User: How can an antibody grip a surface where small nonpolar patches lie among charged side chains and exposed backbone? My target is a bacterial thioredoxin-dependent peroxiredoxin, and my binder is an Fv.

Target: MRAETGKQAPDFTLQNQDGKQVSLSDYKGQNVVLYFYPKDMTPGCTNEACDFRDNKEKFSDLDAVIIGISPDPVESHQKFIDKHELPFMLLADENHKIAEDYGVWNDGIERSTFIIDKEGNLQKEFRKVKVEGHVEEALEYLRKAS

Starting design: VH: QVQLQESGPGLVKPSETLSLTCTVSGFSYTFYYDHWVRQAPGKGLEWLGVIDFSGFTEYNTPFTSRLTISVDTSKNQFSLKLSSVTAADTAVYYCARQGHTDDIHWGQGTLVTVSS VL: EIVLTQSPDFQSVTPKEKVTITCRASQSVSYFLHWYQQKPDQSPKLLIKHATELLSGIPSRFSGSGSGTDFTLTINSLEAEDAATYYCQQSFDIHWTFGQGTKLEIK

Expert: It has to cover the nonpolar patches without stranding polar groups away from water or a partner. The structures and binding effects described here are all computed, not measured. Numbering runs sequentially along each chain, not by an antibody scheme.

At the start, VH meets the target loop from Trp105 to Glu110 and the helix beginning at Pro43. VL reaches target Met41 to Pro43, Pro73, and the helix bearing Glu75, Lys79 and Lys83. Each variant is made from and compared with the template, the best design so far.

User: What does VH H100K do in CDR-H3?

Expert: Predicted binding is much weaker. VH His100 lies against target Trp105, Asp107 and Gly108 and hydrogen-bonds to the Asp107 backbone, whereas the lysine variant cannot be placed reliably. A flexible cation probably cannot reproduce the flat ring's fit, even beside an acidic residue. Histidine stays.

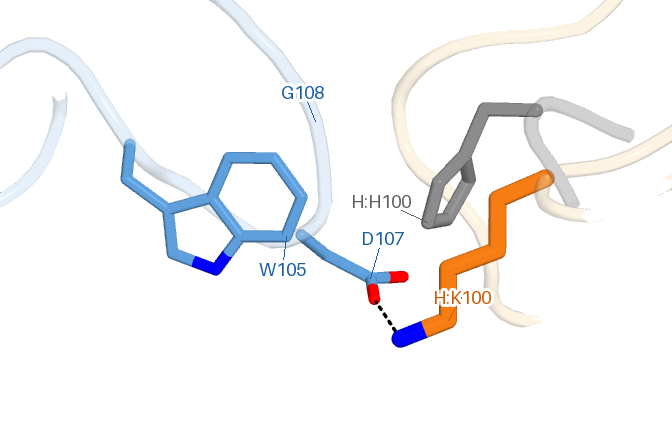
VH H100K beside target Trp105, Asp107 and Gly108, with the old side chain gray, the new one orange and target residues blue. The close-ups each come from a single predicted structure, whose polar contacts are dashed; only those that persist from model to model count as bonds in the text.

User: And VL I94F, in CDR-L3?

Expert: This variant ranks far lower and is set aside. VL Ile94 rests on target Met41, Thr42 and Pro43, where a loop enters a helix. With phenylalanine no dependable binding geometry emerges, which suggests that the ring is too bulky here.

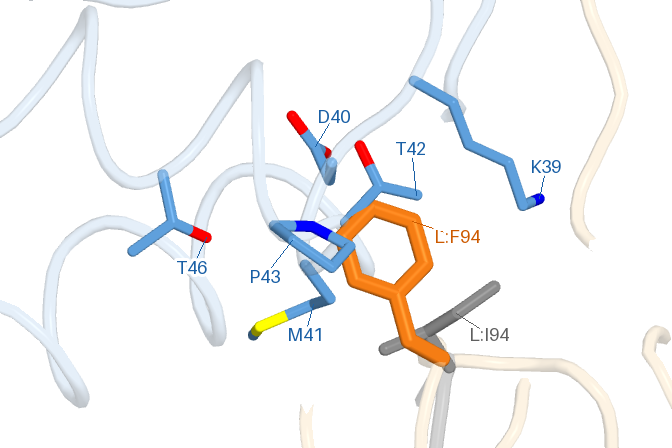
VL I94F overlaid on the template's pose, with target Lys39 to Pro43 and Thr46.

User: What about VH D102L, in CDR-H3?

Expert: The replacement is computed to be strongly unfavorable, so aspartate remains. VH Asp102 only grazes target Lys39, yet leucine leaves the complex's arrangement uncertain. So faint a contact explains little, though a negative charge near that lysine may matter.

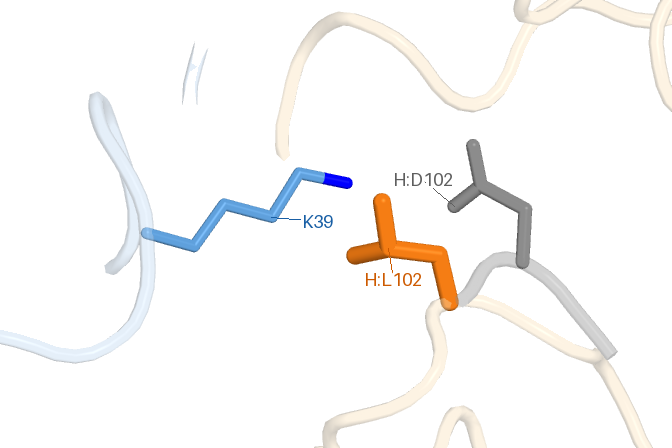
VH D102L next to target Lys39.

User: How does VH F31I fare in CDR-H1?

Expert: The modelled interaction gets stronger, and this variant becomes the template. VH Phe31 touches target Gly108, Ile109 and Glu110; isoleucine keeps Gly108 and Ile109 and exchanges Glu110 for Pro38. A smaller, branched side chain may fit better between these loops, although VH His100 loses its backbone hydrogen bond.

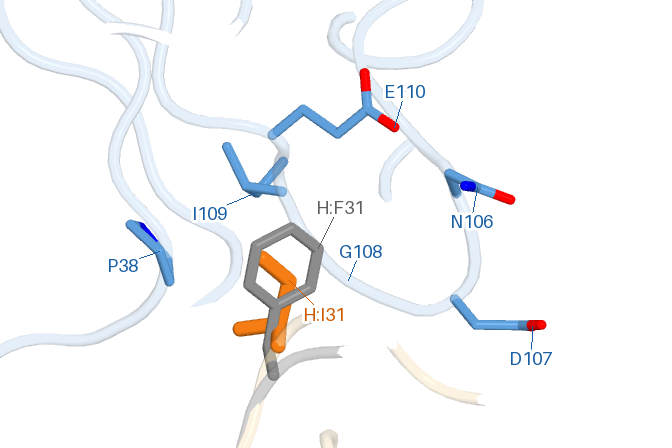
VH F31I with target Pro38 and Asn106 to Glu110.

User: What happens next door with VH T30L?

Expert: Predicted binding is about the same, and threonine is retained. VH Thr30 skims target Asn106, while leucine skims both Asn106 and Glu110. Elsewhere, VH Phe56 gains target Glu132, but VH Ile31 leaves target Pro38 and Ile109, and VL Tyr31 leaves target Pro73. These shifts may offset one another.

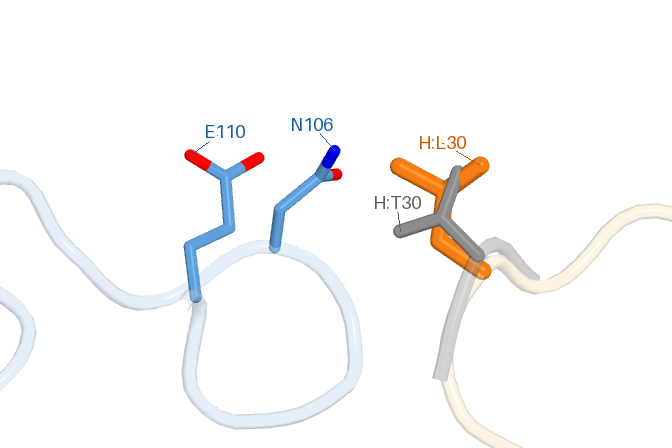
VH T30L near target Asn106 and Glu110.

User: And VH G99D, in CDR-H3?

Expert: It ranks far higher and is carried forward. Neither glycine nor aspartate here keeps a lasting contact with the target, so the effect appears indirect. VH His100 regains its hydrogen bond to the target Asp107 backbone, and VH Asp102 forms a salt bridge with target Lys39. Replacing flexible glycine may settle the loop in a shape that presents these neighbors well. The gain comes despite VH Ile31 losing target Pro38 and VL Phe92 losing target Met41.

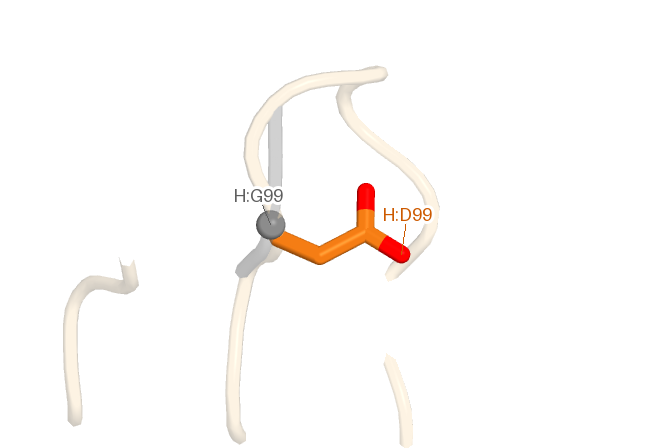
VH G99D, with no target residue near enough to be drawn.

User: What does VL S28H do in CDR-L1?

Expert: The ranking is essentially unchanged, so serine stays. VL Ser28 hydrogen-bonds to Glu75 on the target helix, and histidine leans against that residue instead. One contact seems about as useful as the other.

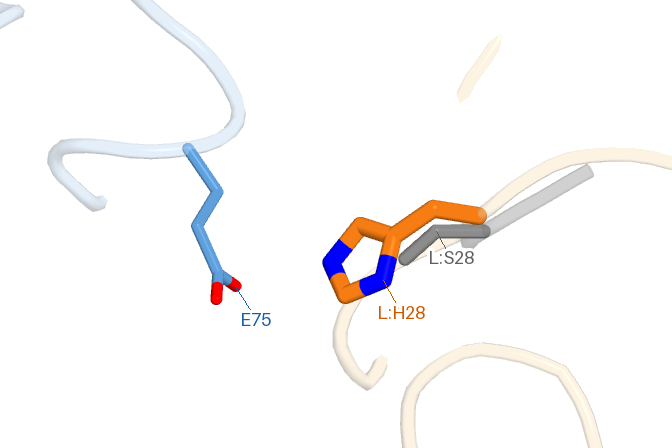
VL S28H beside target Glu75.

User: How about VL D93N, in CDR-L3?

Expert: The modelled interaction gets much weaker, and the template stands. VL Asp93 makes a salt bridge with target Lys83, while the asparagine variant has no trustworthy placement. Because asparagine is similar in size but neutral, the lost charge is the likely cause.

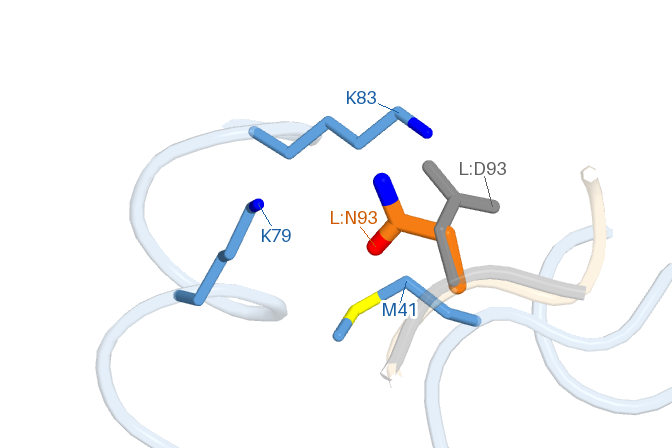
VL D93N overlaid on the template's pose, with target Met41, Lys79 and Lys83.

User: What comes of VH F56I, in CDR-H2?

Expert: Predicted binding is weaker, so phenylalanine is kept. VH Phe56 spans target Pro43, Gly44 and Asn47 in the helix and Val131 in a nearby loop. Isoleucine reaches only Pro43, and VH Ile31 also loses target Ile109. This patch seems to need the breadth of a ring.

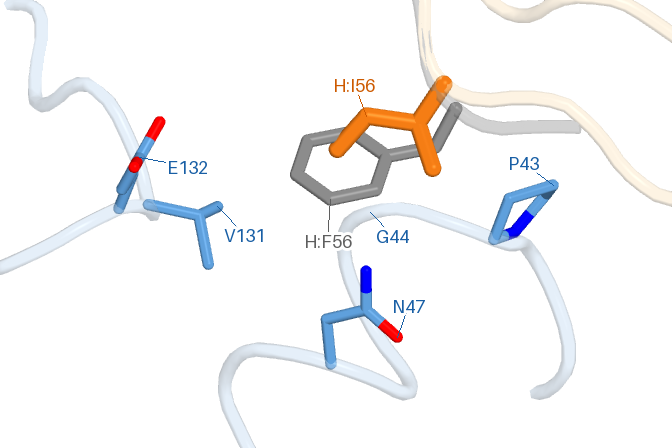
VH F56I with target Pro43, Gly44, Asn47, Val131 and Glu132.

User: And VH S54E, in the same loop?

Expert: This replacement is computed to be favorable and joins the template. VH Ser54 has no consistent partner on the target, but glutamate forms a salt bridge with target Arg111. Its extra length and negative charge plausibly let it engage a cation beyond serine's reach.

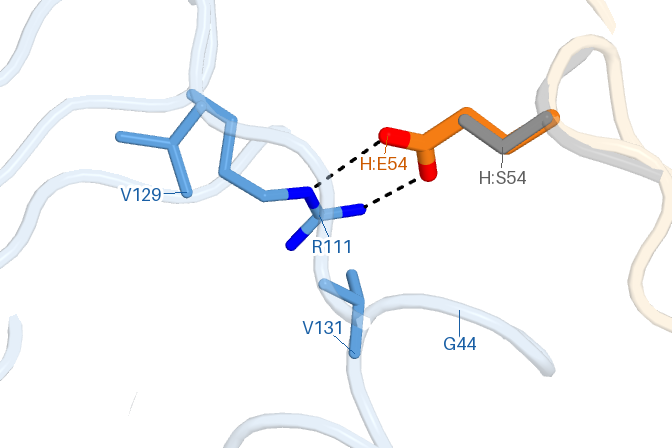
VH S54E with target Gly44, Arg111, Val129 and Val131.

User: What does VL I94T do?

Expert: The modelled interaction holds about level, and isoleucine remains. Threonine keeps target Met41 but gives up Thr42 and Pro43, and VH Asp52 also stops resting on target Pro43. Considered alongside phenylalanine, this suggests that the position tolerates reduced packing better than added bulk.

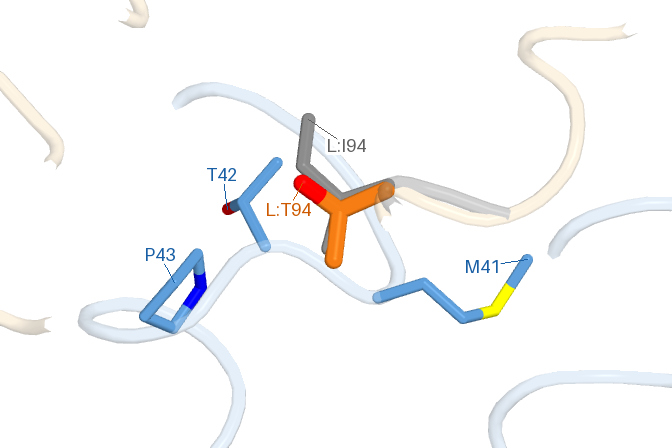
VL I94T beside target Met41, Thr42 and Pro43.

User: How does VH D102E compare?

Expert: It ranks lower and is not adopted. Both acids form the salt bridge with target Lys39, but with glutamate VH His100 loses its hydrogen bond to the target Asp107 backbone. Accommodating the extra methylene may displace CDR-H3. Together with the leucine variant, this points to a preference for both negative charge and short reach.

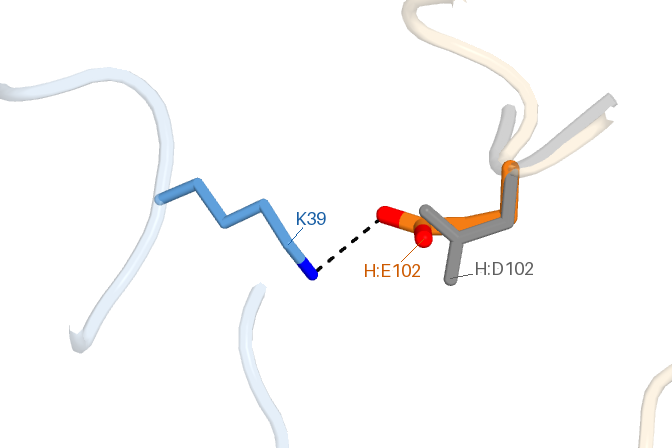
VH D102E next to target Lys39.

User: What about VL I94V?

Expert: Predicted binding hardly changes, so the template is unaltered. Valine retains isoleucine's contacts with target Met41 and Pro43 but not Thr42, while VH Val50 comes against target Pro43. Isoleucine, threonine and valine all branch at the beta carbon, and that compact shape may suit this spot.

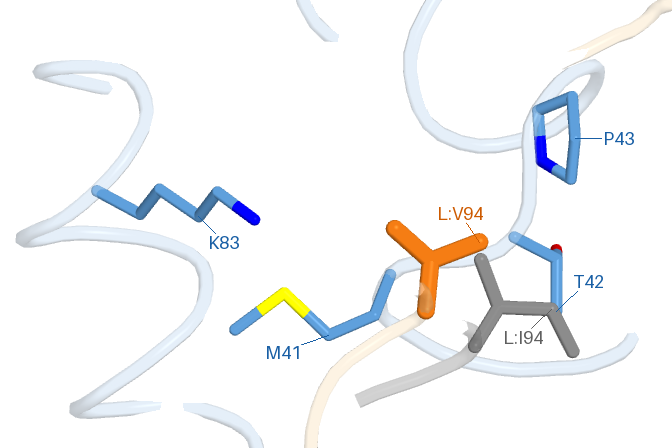
VL I94V with target Met41, Thr42, Pro43 and Lys83.

User: And VL F32D, in CDR-L1?

Expert: It is computed to be highly unfavorable and is dropped. VL Phe32 sits against target Pro73, whereas aspartate finds no stable partner. VH His100 also loses its backbone hydrogen bond and its contact with target Gly108, and VH Asp52 comes off target Pro43. Aromatic rings pair well with proline, and this one may also help seat the wider interface.

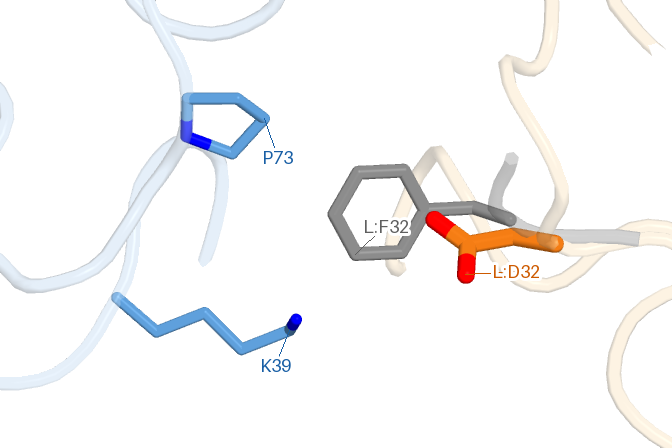
VL F32D with target Lys39 and Pro73.

User: Which design ranks highest overall?

Expert: The one carrying VH F31I, G99D and S54E, with VL unchanged. It ranks far higher than the start, and its interface is predicted with confidence.

Final design: VH: QVQLQESGPGLVKPSETLSLTCTVSGFSYTIYYDHWVRQAPGKGLEWLGVIDFEGFTEYNTPFTSRLTISVDTSKNQFSLKLSSVTAADTAVYYCARQDHTDDIHWGQGTLVTVSS VL: EIVLTQSPDFQSVTPKEKVTITCRASQSVSYFLHWYQQKPDQSPKLLIKHATELLSGIPSRFSGSGSGTDFTLTINSLEAEDAATYYCQQSFDIHWTFGQGTKLEIK

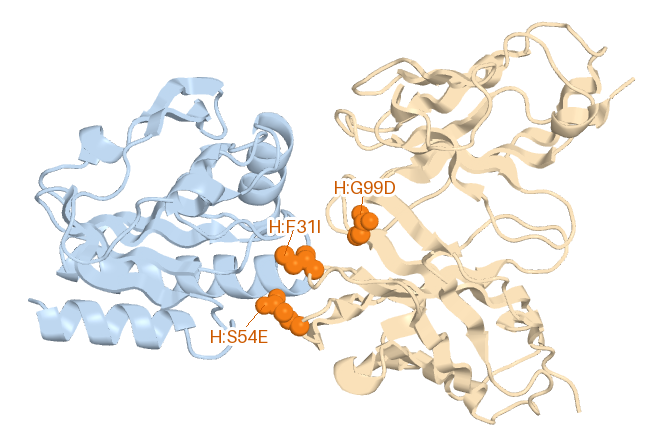
The whole final complex, with the target pale blue, the binder pale orange and the side chains from VH F31I, G99D and S54E as orange spheres.

User: So what does this target want from a binder?

Expert: The predictions favor acids facing its cations: VL Asp93 at target Lys83, VH Asp102 at target Lys39 and VH Glu54 at target Arg111. They also favor aspartate over glycine at VH 99, apparently to organize CDR-H3.

Rings carry much of the modelled packing, with VH His100 on the target loop around Asp107, VH Phe56 across target Pro43 and Val131, and VL Phe32 on target Pro73. Branched side chains rank above phenylalanine at VH 31 and VL 94, and the latter accepts isoleucine, valine or threonine. VH 30 and VL 28 appear indifferent to the replacements tried.

The predictions argue against removing the charge at VL 93 or VH 102, lengthening VH 102, adding bulk at VL 94, or exchanging the rings at VH 100, VH 56 and VL 32 for lysine, isoleucine and aspartate, respectively.